# Nanobody mutations at the surface of a CHC2-type zinc finger protein

A tryptophan, flanked on its strand by a leucine and a histidine, marks the site examined on the target, a zinc finger CHC2-type domain-containing protein from Pseudomonadota. Nothing was measured experimentally; all structures and binding effects were computational predictions.

Target sequence: MARIPDDELNRLKSEISVQRLAEAAGIELKRHGADLIGLCPFHDDHEPSLVISPKKNLWHCLGACQTGGSVIDWVMKREGISFRHAVERLRTDVSSLSR

Starting nanobody sequence: QVQLQESGGGLVQAGGSLRLSCAASGNTDSVDSMGWYRQAPGKEREFVAAISISGVTGYADSVKGRFTISRDNAKNTVYLQMNSLKPEDTAVYYCASLYSDYWGQGTQVTVSS

Predicted starting complex, target first:
């Protein structure tokens, strides 16, 4: 089983925007200081609990589900797939969008 | 490397108040969203409250209206004001950095009836 190189993980985390992924998922984001906030897509909540840091390109739910991380963690959680599958999905999506 | 140090725990009567502090030291530029978690004997660790760098807050339902999280970014310190304490609030309270997965060692809160 081949190990995913650290520099490739860092490239995916820097090139793919958590904000863009959230917007593509239909989440309405509102700026609050250095953060963006919206409704968390990973639990049924009526108040904004999703916090995105555009500077760090990270997300976290401050509400019930208490999950977060990078774009890789987003894809893992959104699609219910493994880390390896999420990385492969992101490799494919980046390539498609770069066209 | 970030070190998180909790303080302010202790023994208090039901209905009383305590204020917990969490001071961050070391490479504090990596500190962003912070939270409080608690673990009672024989139970899993549970979320209490969290606060982002810009002051966005979230609370567990069991503490809403009684607990208030706040932060002083100049001092790299996060606070948990706990009012109307109940015996079921008895636990070890941990401070944590949510993005960087740093944890404090915990402070004991005991609420007697």
């Amino acid at each position: 089983m081949a190990r995913i190189p650290d520099d490739e993980l860092n490239r995916l985390k820097s090139e793919i925007s958590v904000q863009r992924l959230a917007e593509a998922a239909g989440i309405e984001l509102k700026r609050h200081g250095a953060d963006l906030i919206g409704l968390c897509p990973f639990h049924d909540d009526h108040e904004p609990s999703l916090v995105i840091s555009p500077k760090k390109n990270l997300w976290h739910c401050l509400g019930a589900c208490q999950t977060g991380g990078s774009v890789i963690d987003w894809v893992m959680k959104r699609e219910g797939i493994s880390f390896r599958h999420a990385v492969e999905r992101l490799r494919t999506d980046v390539s498609s969008l770069s066209r | 490397q970030v070190q998180l140090q909790e303080s302010g725990g202790g023994l208090v009567q039901a209905g009383g108040s305590l204020r917990l502090s969490c001071a961050a030291s070391g490479n504090t530029d990596s500190v962003d969203s912070m939270g409080w978690y608690r673990q009672a004997p024989g139970k899993e660790r549970e979320f209490v409250a969290a606060i982002s760098i810009s002051g966005v807050t979230g609370y567990a339902d069991s503490v809403k209206g009684r607990f208030t999280i706040s932060r002083d970014n100049a001092k790299n310190t996060v606070y948990l004001q706990m009012n109307s304490l109940k015996p079921e609030d008895t636990a070890v309270y941990y401070c944590a950095s949510l993005y960087s997965d740093y944890w404090g060692q915990g402070t004991q809160v005991t609420v007697s009836s």

Numbering was sequential along each chain, without an antibody scheme. All mutations were in the binder, and were carried forward only when a design outperformed the incumbent, the best design up to that point.

## 1. Positions 53 and 99

With arginine in place of both Ile53 (CDR2) and Tyr99 (CDR3), binding was expected to be much weaker than the starting incumbent's. Ile53 had only grazed the target's Asp35, whereas Tyr99 had packed against target Leu58, Trp59 and His60. A charged side chain may have suited that largely nonpolar patch poorly, but no reliable pose emerged to confirm this.

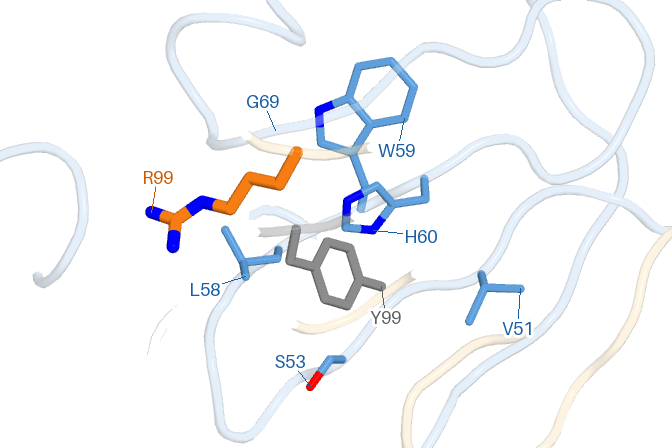
Arginine in place of Tyr99 near target Leu58, Trp59 and His60, with the old side chain gray, the new one orange and target residues blue. Each close-up shows one of several predicted models, with close polar atoms joined by dashes; the description keeps to bonds found in a majority of the models.

## 2. Positions 53 and 59

After threonine in place of Ile53 and arginine in place of Tyr59, the interface was plausibly less stable. These CDR2 residues had made only marginal contact with target Asp35 and Leu62, respectively. The variant's placement was uncertain, and the contacts did not explain the decline.

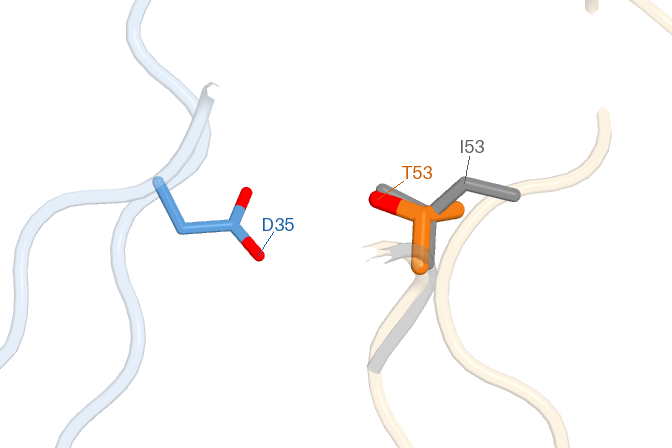
Threonine in place of Ile53 near target Asp35.

## 3. Positions 54 and 98

The form with asparagine in place of both Ser54 and Leu98 performed far worse than the incumbent in the predictions. Ser54 had rested against the target's His32, hydrogen-bonding to its side chain and backbone and to target Asp35. Leu98, in CDR3, had brushed target His60 and Gln66. No dependable complex was obtained; the larger amide may have crowded the serine's niche.

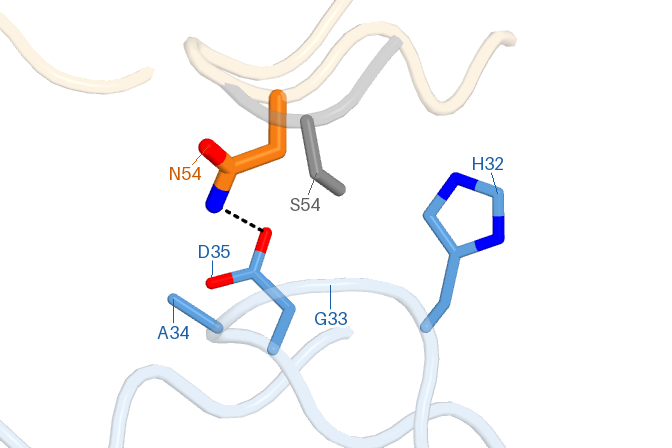
Asparagine in place of Ser54 beside target His32 through Asp35.

## 4. Positions 30 and 59

For glycine in place of Ser30 (CDR1) and leucine in place of Tyr59, expected binding was weaker than the incumbent's. The original residues had scarcely reached target Lys56 and Leu62, and the new pose was unresolved. Both designs lacking Tyr59 had declined, hinting at a structural role, although neither isolated it.

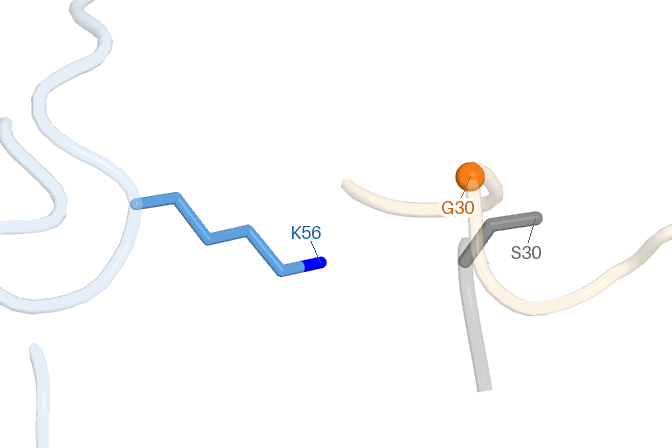
Glycine in place of Ser30 near target Lys56.

## 5. Positions 29 and 30

With asparagine in place of Asp29 and aspartate in place of Ser30, the interface was plausibly as stable as before. Both CDR1 positions had lightly touched the target's Lys56. Asn29 formed a backbone hydrogen bond to it, while Asp30 made no lasting contact. Moving the negative charge one residue along brought no evident advantage, and the incumbent stayed.

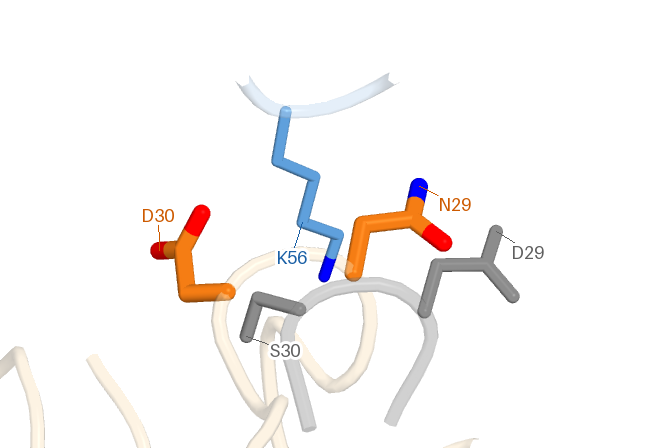
Asparagine in place of Asp29 and aspartate in place of Ser30 near target Lys56.

## 6. Positions 53 and 58

Against the target, the form with arginine in place of Ile53 and phenylalanine in place of Gly58 was predicted to perform far worse than the incumbent. Gly58, in CDR2, had just reached target Leu62. A rigid ring might have been hard to accommodate there, but the variant could not be placed reliably, and Arg53 could equally have been responsible.

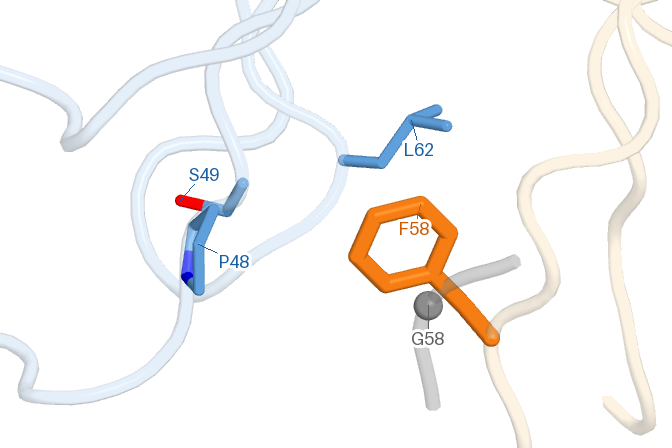
Phenylalanine in place of Gly58 near target Pro48, Ser49 and Leu62.

## 7. Positions 54 and 98

Given arginine in place of Ser54 and phenylalanine in place of Leu98, binding was expected to be far weaker than the incumbent's. No credible pose resulted. Although arginine could in principle pair with the target's Asp35, it may have been too long for the space beside target His32. The effect of Phe98 could not be separated.

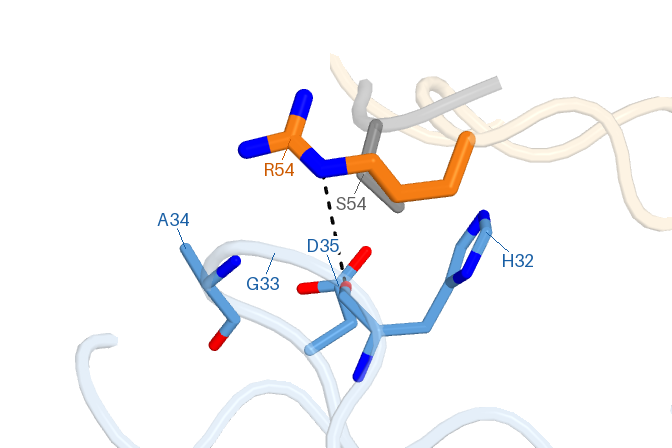
Arginine in place of Ser54 beside target His32 through Asp35.

## 8. Positions 58 and 99

After arginine in place of Gly58 and valine in place of Tyr99, the interface was plausibly about as stable as before. Arg58 packed against target Glu47 and Leu62, formed a salt bridge with that glutamate and hydrogen-bonded to the backbone of target Pro48. The smaller Val99 kept contact with target His60 but lost Leu58 and Trp59. Gain and loss may have cancelled, and neither mutation was retained.

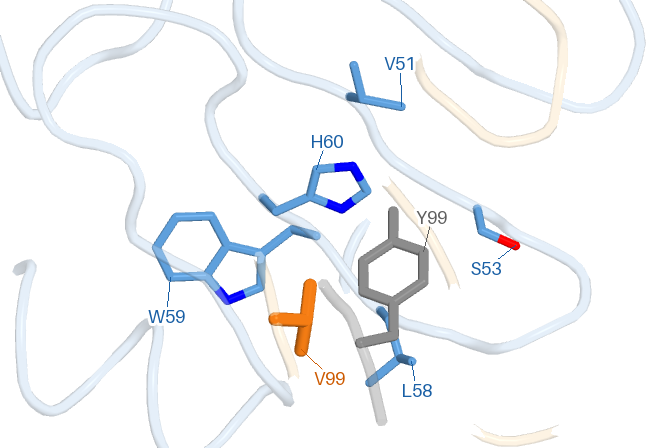
Valine in place of Tyr99 near target Leu58, Trp59 and His60.

## 9. Positions 52 and 54

The form with asparagine in place of Ser52 and lysine in place of Ser54 performed much worse than the incumbent in the modelling. Both CDR2 serines had hydrogen-bonded to the target's Asp35. The variant's position was uncertain, but longer side chains probably could not reproduce this close arrangement, even with a complementary charge.

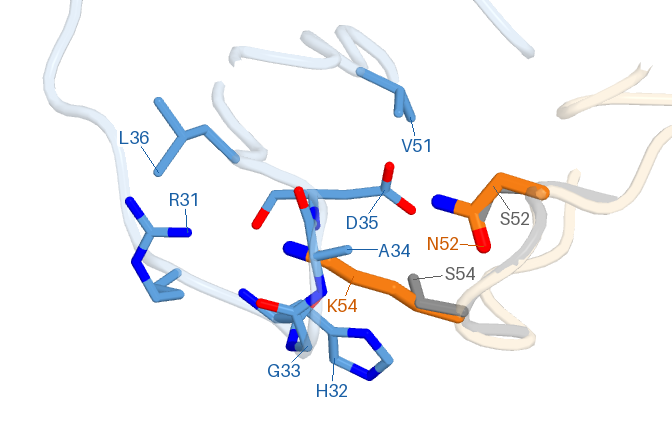
Asparagine in place of Ser52 and lysine in place of Ser54, overlaid on the earlier pose near target His32 and Asp35.

## 10. Positions 53 and 54

For arginine in place of Ile53 and aspartate in place of Ser54, expected binding was much weaker than the incumbent's. No trustworthy pose was found. Asp54 would have put a carboxylate beside the target's Asp35, where a hydroxyl had been, suggesting repulsion as well as crowding. Arg53, however, had also accompanied two earlier large declines.

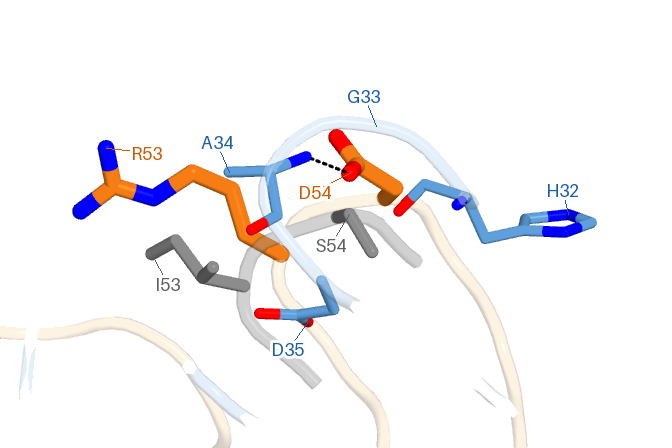
Arginine in place of Ile53 and aspartate in place of Ser54 near target His32 and Asp35.

## 11. Positions 56 and 58

With methionine in place of Val56 and tryptophan in place of Gly58, the interface was plausibly far less stable. Val56, in CDR2, had occupied a mostly hydrophobic patch formed by target His32, Ile37, Val51 and Leu62. Methionine preserved the nonpolar character, so the bulky Trp58 seemed the likelier obstacle, though the complex was too uncertain to tell.

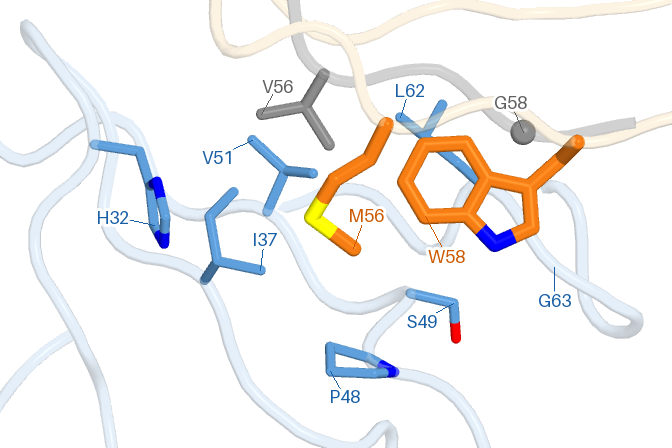
Methionine in place of Val56 and tryptophan in place of Gly58 near target His32, Ile37, Val51 and Leu62.

## 12. Positions 32 and 98

The form with serine in place of Asp32 (CDR1) and lysine in place of Leu98 was predicted to perform far worse than the incumbent. Asp32 had packed against target Lys56 and formed a salt bridge with it, despite lying near the like-charged target Asp35. Losing that pairing, or introducing a charge near target His60, may have contributed; no pose was clear enough to decide.

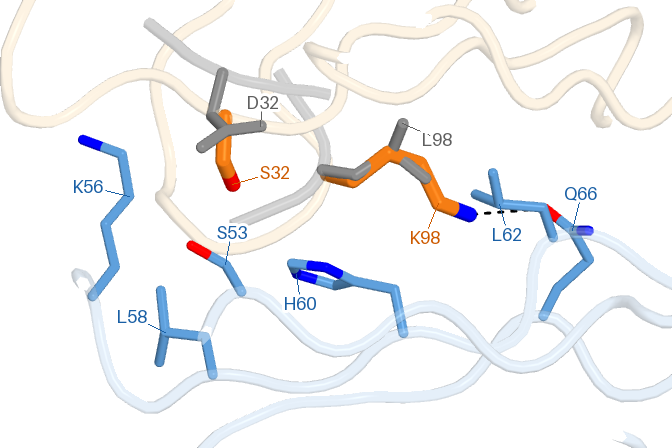
Serine in place of Asp32 and lysine in place of Leu98 near target Lys56, His60 and Gln66.

## 13. Positions 52 and 58

Given tyrosine in place of Ser52 and aspartate in place of Gly58, binding was expected to be far weaker than the incumbent's. The variant had no well-defined pose. Tyrosine was probably too large to keep the serine's hydrogen bond to target Asp35, and Asp58 may have been repelled by target Glu47, which Arg58 had engaged.

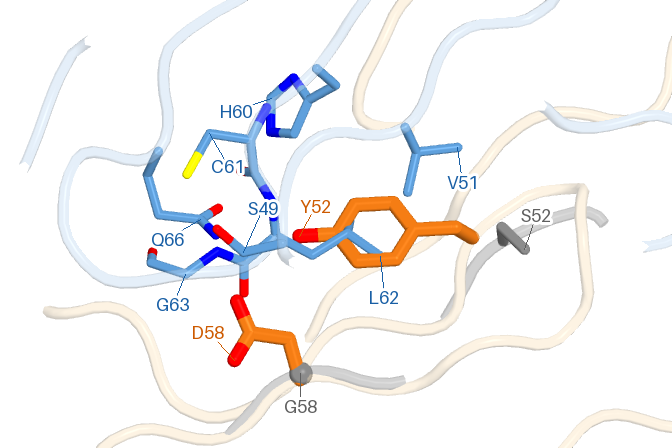
Tyrosine in place of Ser52 and aspartate in place of Gly58, overlaid on the earlier pose near target Ser49, Val51, His60 and Leu62.

## 14. Positions 30 and 58

After glutamate in place of Ser30 and leucine in place of Gly58, the interface was plausibly much less stable. Only slight contacts with target Lys56 and Leu62 had been at stake, and the new placement was unreliable. Position 58 perhaps accepted a side chain only if it could reach polar partners, as arginine had.

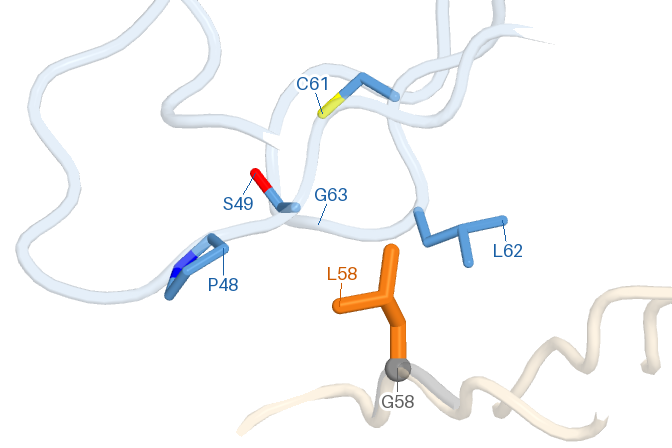
Leucine in place of Gly58, overlaid on the earlier pose near target Pro48, Ser49 and Leu62.

## 15. Positions 31 and 56

The form with threonine in place of Val31 and phenylalanine in place of Val56 performed far better than the incumbent in the predictions, and replaced it. Phe56 kept contact with target His32, Ile37 and Val51 and reached Pro48, while packing against target Leu62 passed to the binder's Ala50. In CDR1, Thr31 lost the valine's faint contact with target Lys56, to which binder Asp29 gained a backbone hydrogen bond. Fuller coverage of the hydrophobic patch by the ring was the likeliest explanation, although it was not tested alone.

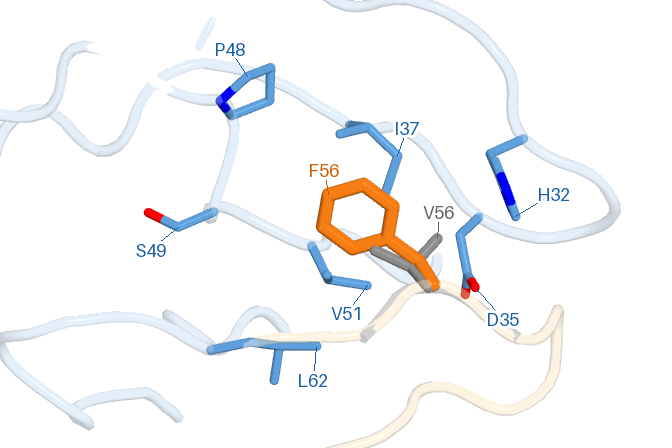
Phenylalanine in place of Val56 among target His32, Ile37, Pro48, Val51 and Leu62.

## 16. Positions 33 and 54

For leucine in place of Ser33 and glycine in place of Ser54, expected binding was stronger than the incumbent's, and both mutations were carried forward. Ser33, in CDR1, had made no persistent contact, whereas Leu33 packed against target His60 and Leu62. Gly54 gave up the serine's contacts with target His32 but kept a backbone hydrogen bond to target Asp35, suggesting that small size mattered more than the hydroxyl. Elsewhere, Phe56 reached target Leu62, Tyr99 hydrogen-bonded to the backbone of target Ser53, and Asp32 lost its salt bridge to target Lys56.

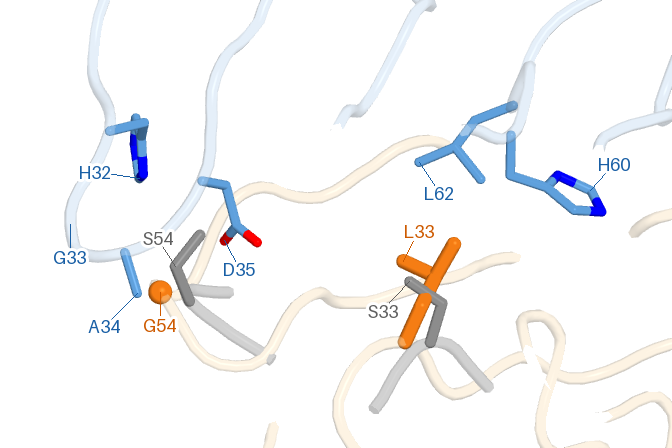
Leucine in place of Ser33 and glycine in place of Ser54 near target His32, Asp35, His60 and Leu62.

## 17. Positions 30 and 100

With aspartate in place of Ser30 and glutamate in place of Ser100, the interface was plausibly more stable, and this design became the incumbent. Neither serine had touched the target consistently. Glu100, in CDR3, formed a salt bridge with target Lys56, which Asp30 only grazed and against which Tyr99 now packed. Restoring an acidic partner to that lysine probably helped, though the two mutations were not separated.

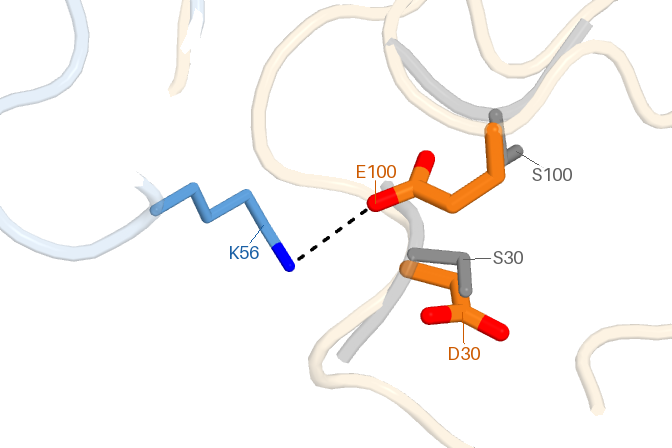
Aspartate in place of Ser30 and glutamate in place of Ser100 near target Lys56.

## Final design and target preferences

Design 17 was the best overall, with a confidently modelled interface and much stronger predicted binding than the starting nanobody. It carried the mutations to Asp30, Thr31, Leu33, Gly54, Phe56 and Glu100.

Final sequence: QVQLQESGGGLVQAGGSLRLSCAASGNTDDTDLMGWYRQAPGKEREFVAAISIGGFTGYADSVKGRFTISRDNAKNTVYLQMNSLKPEDTAVYYCASLYEDYWGQGTQVTVSS

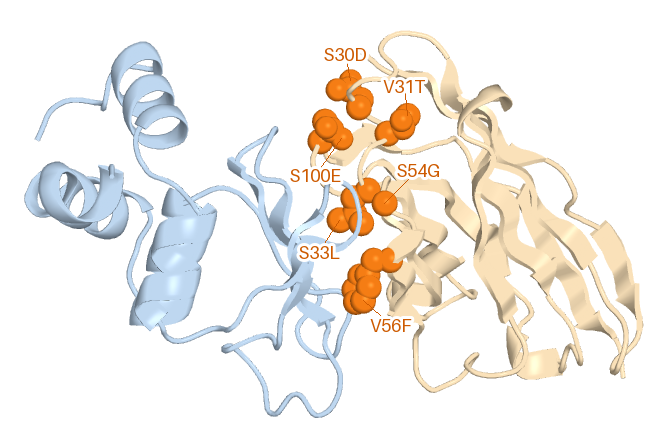
The final complex, with the target pale blue, the binder pale orange and side chains that differ from the start as orange spheres.

The predictions favored a nonpolar center. The binder's Phe56 covered target His32, Ile37, Pro48, Ser49, Val51 and Leu62, while Leu33, Ala50 and Leu98 packed around target His60 and Leu62. Tyr99 lay against target Leu58 and Trp59, and framework Phe47 against target Gln66.

At the edges, the models favored small residues beside target Asp35, with Ser52 hydrogen-bonding to it and the Gly54 backbone bonding to both it and target His32. They also favored acidic partners for the target's lysines: binder Asp32 paired with Lys55 in the final model, and Glu100 with Lys56.

The predictions disfavored designs with side chains larger than serine at binder positions 52 or 54, aromatic, leucine or acidic residues at 58, arginine at 99, or replacements of Ile53, Tyr59 or Leu98. Because every design carried two mutations, these cautions described combinations rather than isolated effects.